# Mutating a minibinder against a winged helix transcriptional regulator

The target is a winged helix family transcriptional regulator from Enterobacterales.

Target sequence: MSYGGYMDNKLHGFLIGSDIQVDINNKRLIRVSSGNSDKILNFSAVVLKDIVMKLLIYILTNARDDVVSKEEILKNVWDDNNLSSSNQRLWQVVNELKEKLSLIGISPDFIVNQRGKGYKVNHSYITPLYYKESNYV

Starting binder sequence: EEEEEEEEEMREIIRAARSVLIELLSELSEDNPPKDSNKAHTPKIDISKSPTEILESIKEFAQEIVNN

The two are predicted to dock like this:
């Protein structure tokens, strides 16, 4: 029995803080927040490429309490998905992820590179979101 | 009190709006895979309007996202 994040368990996203939802199925980051007036909502949406979303899901799942190594990331995000991997490609995708996070209002420091060890998340409020299956029958 | 009730009501409106947007994106994206973009789409939506007007605004935003 595998653990965490499979479609059978209906993982559909993450909530980061109270404002931002990672929407796995639609490959987007979505933020809804109060504007300067209590009568205005600010919406933001940013699209992620497949590989960027896979990286984000892996990090949010595995790097909240622990550092995940570059080798683990390359294996689980690239190699196990039949993609060519390299440290340069990882670095490029991490930078793209940080740019997308910045566009939705998340600091680049959200993802911390611990040199010689790997990556971790620097944020306390990450909640996995699961569907109930009642409406899919 | 009124201030606490208004904050809870606002949080509920935010959750509902986000849920509606995500559901609309799921429906629209089935035939229109997302295109890569370095733009954030940042509309402002006035929730003092009627529920129908608010829903139409969210729908327009969802459509804009899918078409970009």
């Amino acid at each position: 029995m595998s653990y965490g994040g499979y479609m059978d368990n209906k993982l559909h996203g993450f909530l980061i803080g109270s404002d931002i939802q990672v929407d796995i199925n639609n490959k987007r980051l979505i933020r809804v927040s109060s504007g300067n007036s209590d009568k205005i909502l600010n919406f933001s949406a940013v699209v992620l490429k497949d590989i960027v979303m896979k990286l984000l899901i892996y990090i949010l799942t595995n790097a909240r309490d622990d550092v995940v190594s570059k080798e683990e990331i390359l294996k689980n995000v690239w190699d196990d998905n039949n993609l060519s991997s390299s440290n340069q490609r990882l670095w490029q995708v991490v930078n793209e992820l940080k740019e997308k996070l910045s566009l939705i209002g998340i600091s680049p420091d959200f993802i911390v590179n611990q040199r010689g060890k790997g990556y971790k998340v620097n944020h306390s409020y990450i909640t996995p979101l699961y569907y109930k299956e009642s409406n899919y029958v | 009190e009124e201030e606490e009730e208004e904050e809870e009501e606002m949080r509920e409106i935010i959750r509902a709006a986000r849920s509606v947007l995500i559901e609309l994106l799921s429906e629209l994206s089935e035939d229109n895979p997302p295109k890569d973009s370095n733009k954030a789409h940042t509309p402002k939506i006035d929730i003092s309007k009627s529920p129908t007007e608010i829903l139409e605004s969210i729908k327009e935003f969802a459509q804009e996202i899918v078409n970009n």

Every structure and outcome here reflects a computational prediction of the interface, not an experimental measurement.

## The binder's strand, helices and connecting loop

The first variant, Thr42→Val in the binder's strand, is predicted to diminish binding. Threonine only grazes target Phe43 and Ser44, whereas valine rests against both. However, binder Lys44 loses its hydrogen bond to target Asn42, so the extra nonpolar contact may come at a cost further along the strand. The starting design remains the current lead.

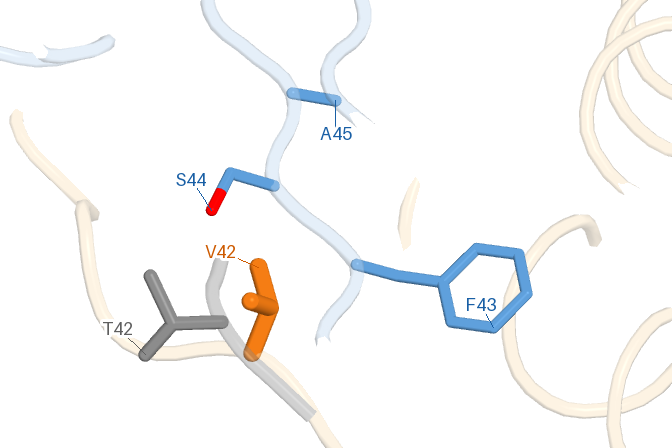
Thr42→Val near target Phe43, Ser44 and Ala45, with the old side chain in gray, the new one in orange and target residues in blue. Throughout, dashed lines are the polar contacts of just the one model drawn; the text goes by what most predictions agree on, which may be fewer bonds.

With Leu25→Ile in the binder's first helix, predicted binding is essentially unchanged. Leucine lies against target Arg28, and isoleucine reaches target Asn26 as well, while binder Pro34 loses contact with target Val47. These equally sized hydrophobic side chains seem interchangeable here, and leucine stays.

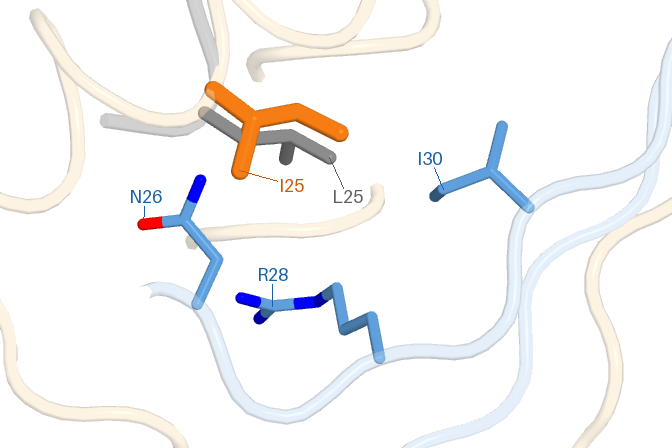
Leu25→Ile beside target Asn26, Arg28 and Ile30.

Ala40→Leu, in the loop before the binder's strand, leaves predicted binding about the same. Alanine skims target Ala45, Val46 and Leu103. Leucine settles against target Ser44, and binder Asn38 picks up a contact with target Leu103. The added contact brings no clear benefit, so the current lead keeps alanine.

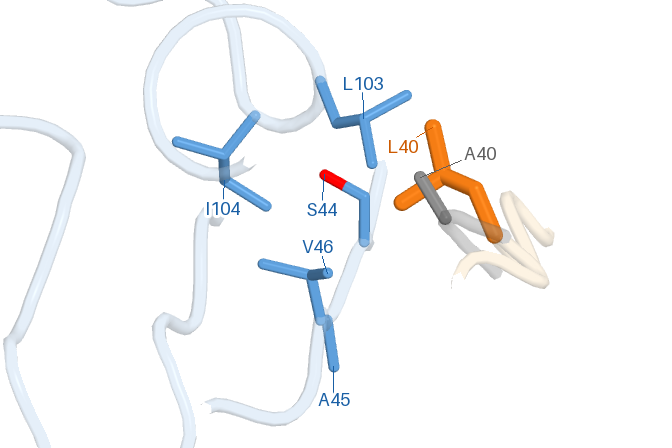
Ala40→Leu among target Ser44, Ala45, Val46, Leu103 and Ile104.

In the binder's second helix, Ile65→Lys is predicted to diminish binding sharply. Isoleucine sits against target Arg28 and Ala45, but the lysine variant cannot be placed on the target reliably. A likely reason is that it trades a hydrophobic contact for a positive charge beside the positive arginine.

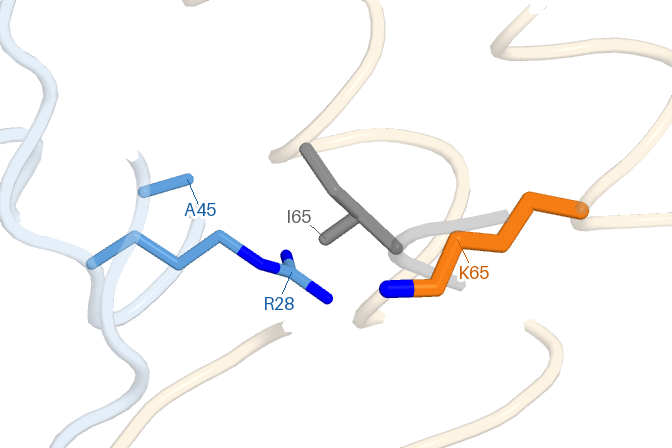
Ile65→Lys overlaid on the earlier design's pose, with target Arg28 and Ala45.

Ser29→Gln, in the binder's first helix, is predicted to boost binding. Serine hydrogen-bonds to target Arg28. Glutamine keeps that bond and adds one to the backbone of target Asn26, plausibly because its longer side chain carries an amide that can both donate and accept. Elsewhere, binder Arg18 gains contact with target Ile30, and binder Ile65 leaves target Ala45. This variant becomes the current lead.

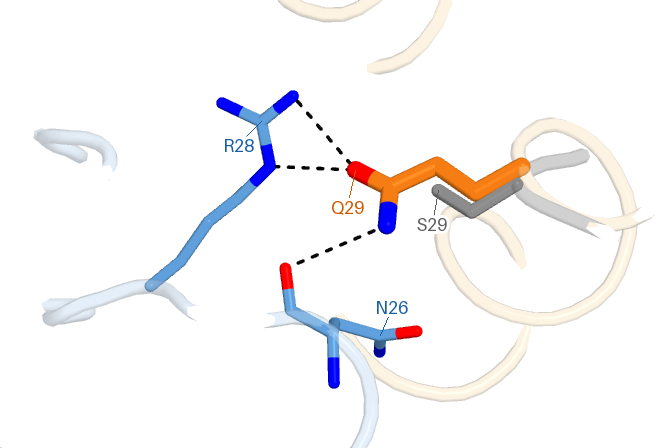
Ser29→Gln next to target Asn26 and Arg28.

## Along the target's strands

Ile47→Val, just past the binder's strand, reduces predicted binding. Both residues form a backbone hydrogen bond with target Lys39 and touch target Lys39 and Leu41. Valine is a carbon smaller and may fill the space less snugly. Other contacts also slip, including the hydrogen bond from binder Lys44 to target Asn42.

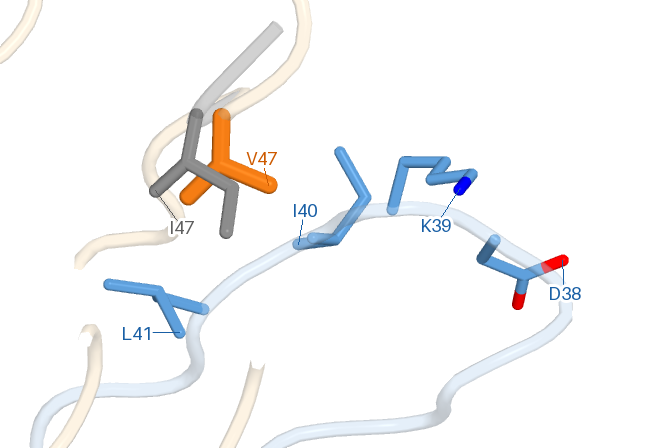
Ile47→Val alongside target Asp38, Lys39, Ile40 and Leu41.

With Ile45→Tyr in the binder's strand, predicted binding is greatly reduced. Tyrosine retains isoleucine's backbone pairing with target Leu41 and its contact with target Phe43, so the local contacts do not explain the drop. The larger, more polar ring may disturb the surrounding fit, as binder Arg18, Lys44 and Phe61 all lose interactions.

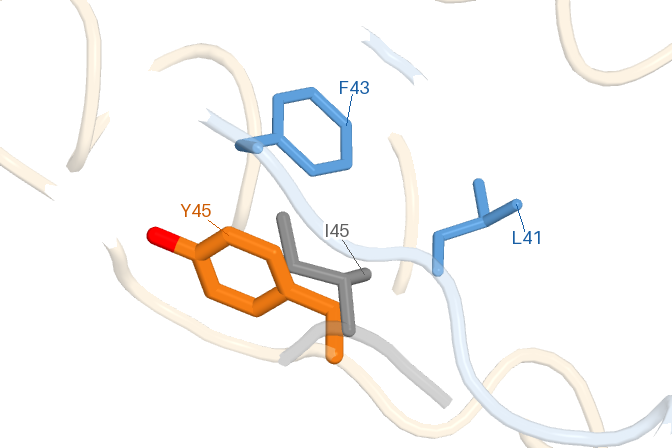
Ile45→Tyr with target Leu41 and Phe43.

Arg18→Ile, in the binder's first helix, is predicted to diminish binding substantially. Arginine hydrogen-bonds to target Gln21 and the backbone of target Ser18 while lying across target Ile30 and Val32. Isoleucine touches Gln21 and Val32, but its side chain cannot form hydrogen bonds. The site appears to use both arginine's long nonpolar stem and its polar tip.

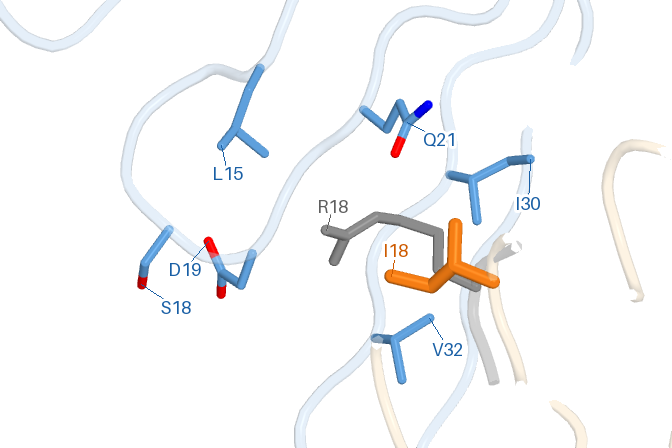
Arg18→Ile with target Ser18, Asp19, Gln21, Ile30 and Val32.

## The connecting loop and the strand beyond it

Ala40→Leu in the binder's loop, now made alongside Gln29, improves predicted binding. Alanine has only a glancing contact with target Leu103, while leucine also brushes target Ser44, Ala45 and Val46. Binder Ile65 gains a backbone hydrogen bond to target Arg28. These light contacts do not fully explain the gain, but the earlier neutral result suggests that a mutation's value depends on the rest of the sequence. The current lead now carries Gln29 and Leu40.

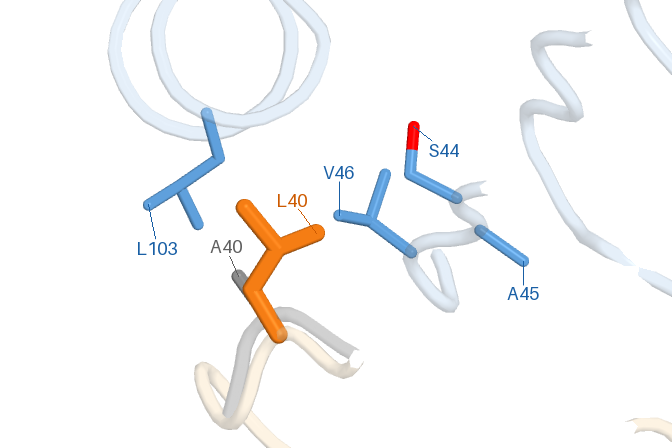
Ala40→Leu near target Ser44, Ala45, Val46 and Leu103.

In the same loop, Ser37→Val reduces predicted binding markedly. The backbone hydrogen bond to target Lys100 survives, but binder Pro34 loses contact with target Lys27, as does binder Asn38 with target Leu103. Valine branches close to the backbone and may not suit the loop shape that a small serine allows.

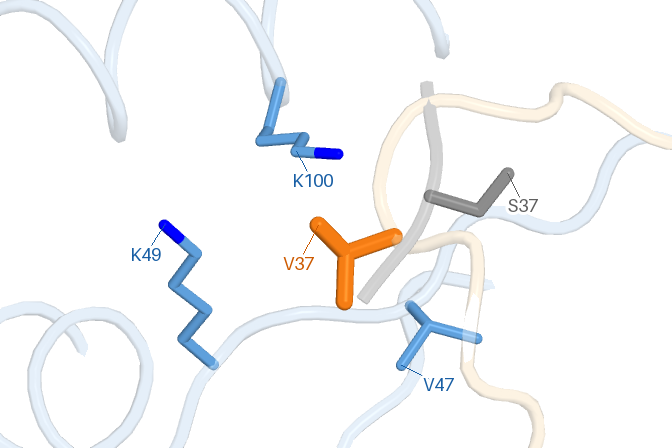
Ser37→Val beside target Val47, Lys49 and Lys100.

Asp46→Tyr, in the binder's strand, is predicted to diminish binding. Either side chain leans on target Ile40, so the aromatic ring finds no new partner. Nearby, binder Lys44 loses its hydrogen bond to target Asn42, and binder Ser48 comes away from target Lys39, suggesting a less well seated strand.

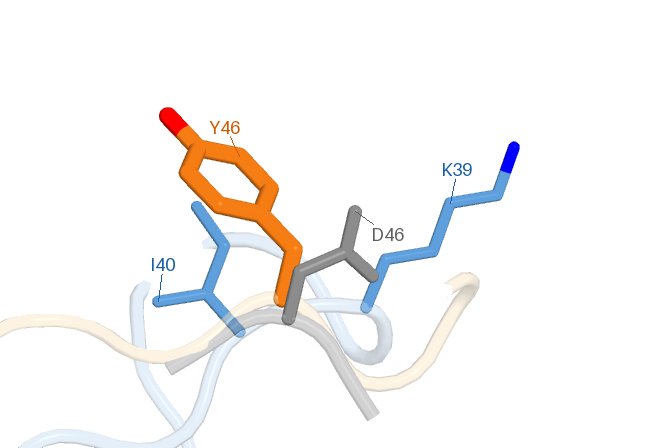
Asp46→Tyr next to target Lys39 and Ile40.

With Ser37→Glu in the binder's loop, predicted binding is strongly reduced. Glutamate keeps the backbone hydrogen bond to target Lys100 but forms no salt bridge with it. Binder Asn38 trades its contact with target Leu103 for a hydrogen bond to target Glu99, and binder Phe61 leaves target Ser44. Since both valine and glutamate fare poorly, serine's small size or its hydroxyl probably matters.

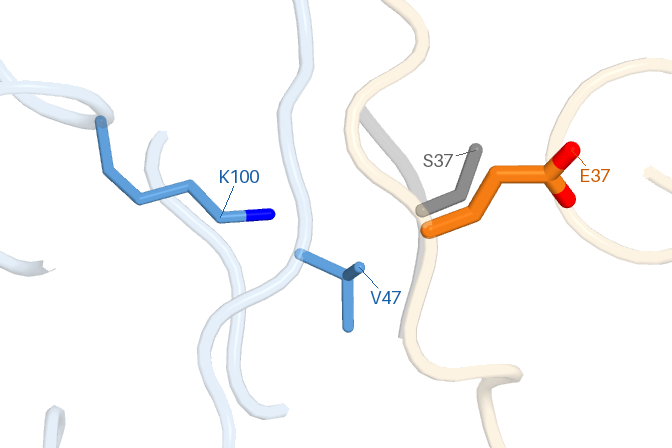
Ser37→Glu with target Val47 and Lys100.

Leu40→Trp, further along that loop, is predicted to diminish binding severely. Leucine sits lightly against target Ser44, Ala45, Val46 and Leu103, whereas tryptophan yields no dependable model of the complex. A space that accepts alanine or leucine may be too tight for a rigid double ring.

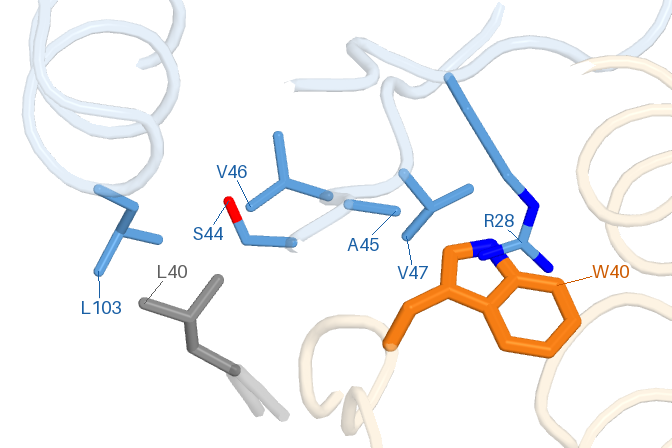
Leu40→Trp overlaid on the earlier design's pose, with target Ser44, Ala45, Val46 and Leu103.

## The helical faces and the paired strands

Ile14→Pro, in the binder's first helix, reduces predicted binding. Isoleucine contacts target Val32, Ser33 and Leu41, and proline holds on to all but Ser33. Proline also lacks the backbone NH used in helical hydrogen bonding, so a less stable helix may add to the cost of its shorter reach.

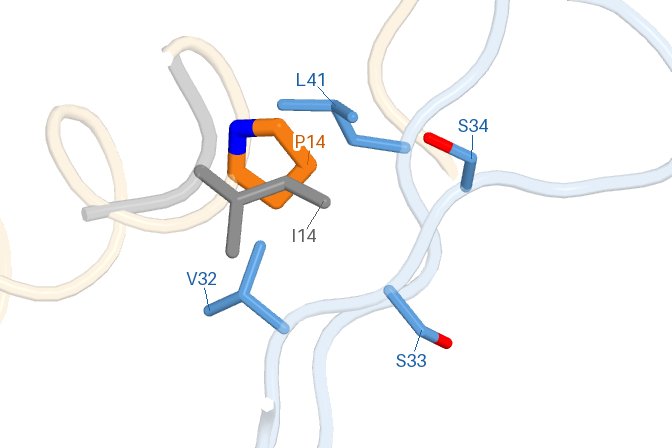
Ile14→Pro among target Val32, Ser33, Ser34 and Leu41.

For Ile65→Glu in the binder's second helix, predicted binding is drastically reduced. Isoleucine rests on target Arg28 and makes a backbone hydrogen bond to it. Glutamate could in principle pair with that arginine, yet no trustworthy bound arrangement emerges. With both charges faring badly here, the loss of hydrophobic packing is a better explanation than repulsion alone.

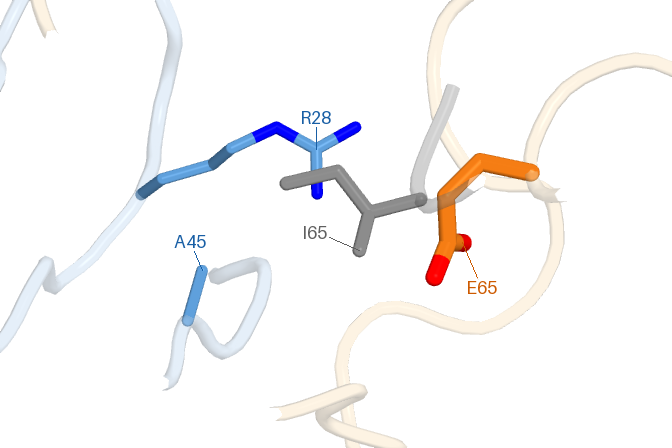
Ile65→Glu superimposed on the earlier design's pose, beside target Arg28 and Ala45.

Asp46→Val, in the binder's strand, is predicted to diminish binding. Aspartate lies against target Ile40, while valine hardly reaches either that residue or target Lys39. As with tyrosine, binder Lys44 loses its bond to target Asn42, and binder Arg18 its contact with target Ile30. A hydrophobic neighbor on the target does not necessarily call for a hydrophobic partner.

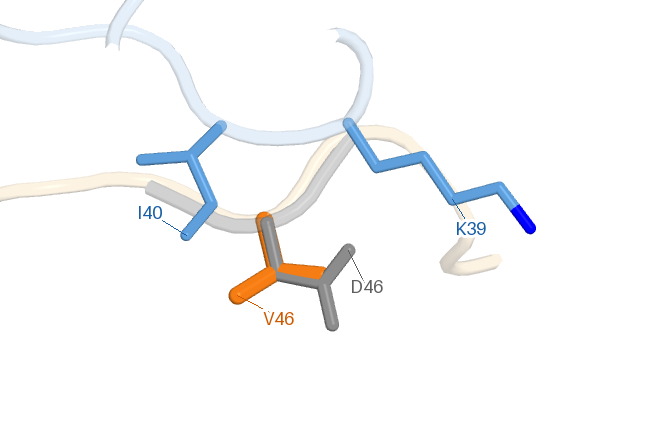
Asp46→Val alongside target Lys39 and Ile40.

In the binder's first helix, Leu25→Ser reduces predicted binding steeply. In the current lead, leucine makes only faint contact with target Asn26, Arg28 and Ile30, yet with serine the binder's placement becomes uncertain. Because isoleucine is tolerated, hydrophobic bulk seems to be what counts, perhaps to support the binder's own fold.

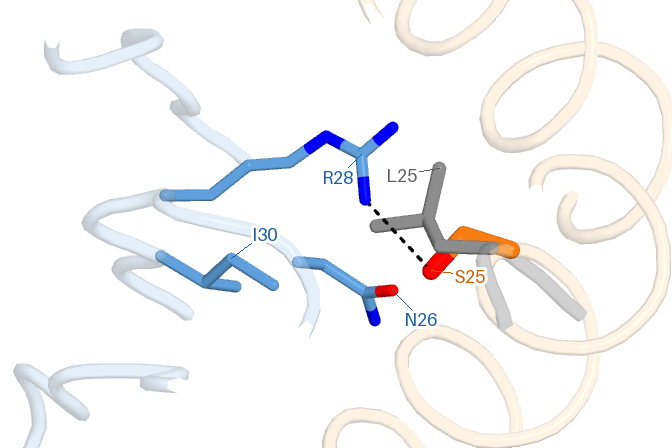
Leu25→Ser overlaid on the earlier design's pose, with target Asn26, Arg28 and Ile30.

Pro43→Thr, in the binder's strand, is predicted to boost binding. Both residues touch target Phe43 and pair with its backbone. With threonine, binder His41 gains a backbone pairing with target Ala45, binder Thr42 bonds to the backbone of target Phe43, and binder Gln29 adds a bond to target Asn26. Some packing is lost, including that of binder Leu21 on target Phe43. Removing proline's ring frees the backbone and restores its NH, which may let the strands align better. This variant becomes the current lead.

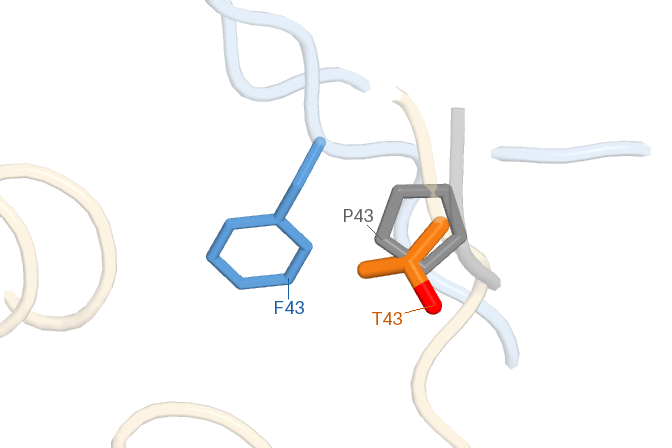
Pro43→Thr beside target Phe43.

## The whole interface

The best design combines Ser29→Gln, Ala40→Leu and Pro43→Thr, and its predicted binding is greatly improved over the start, with a confidently modelled interface.

Final binder sequence: EEEEEEEEEMREIIRAARSVLIELLSELQEDNPPKDSNKLHTTKIDISKSPTEILESIKEFAQEIVNN

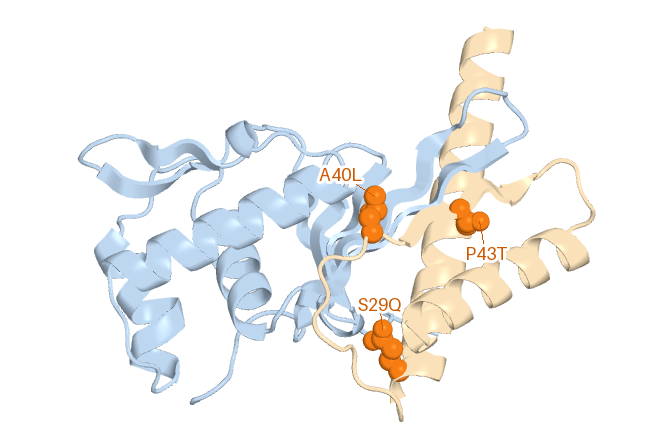
The final complex, with the target in pale blue, the binder in pale orange and the side chains changed from the start as orange spheres.

The predictions favor a binder whose residues 41 to 47 pair, backbone to backbone, with the target from Lys39 to Ala45, with threonine preferred over proline at binder position 43. Hydrophobic side chains surround this pairing: binder Ala17, Ile45, Ile58 and Phe61 gather around target Phe43, while binder Ile14 and Ile47 cover target Leu41. Binder positions 25 and 65 also favor sizeable aliphatic residues.

Long polar side chains are favored at binder position 18, where arginine reaches target Gln21 and the nearby backbone, and at 29, where glutamine bridges target Asn26 and Arg28. The binder's loop does best with serine at 37 and, alongside Gln29, leucine at 40. Binder Asp36 forms modelled salt bridges with target Lys49 and Lys100, though no variant tests their worth.

On the binder, the predictions disfavor either charge at 65, serine at 25, proline at 14, isoleucine at 18 and a shorter side chain at 47. They also argue against large aromatic rings at 40 and 45, bulkier residues at 37, and replacing Asp46 with valine or tyrosine.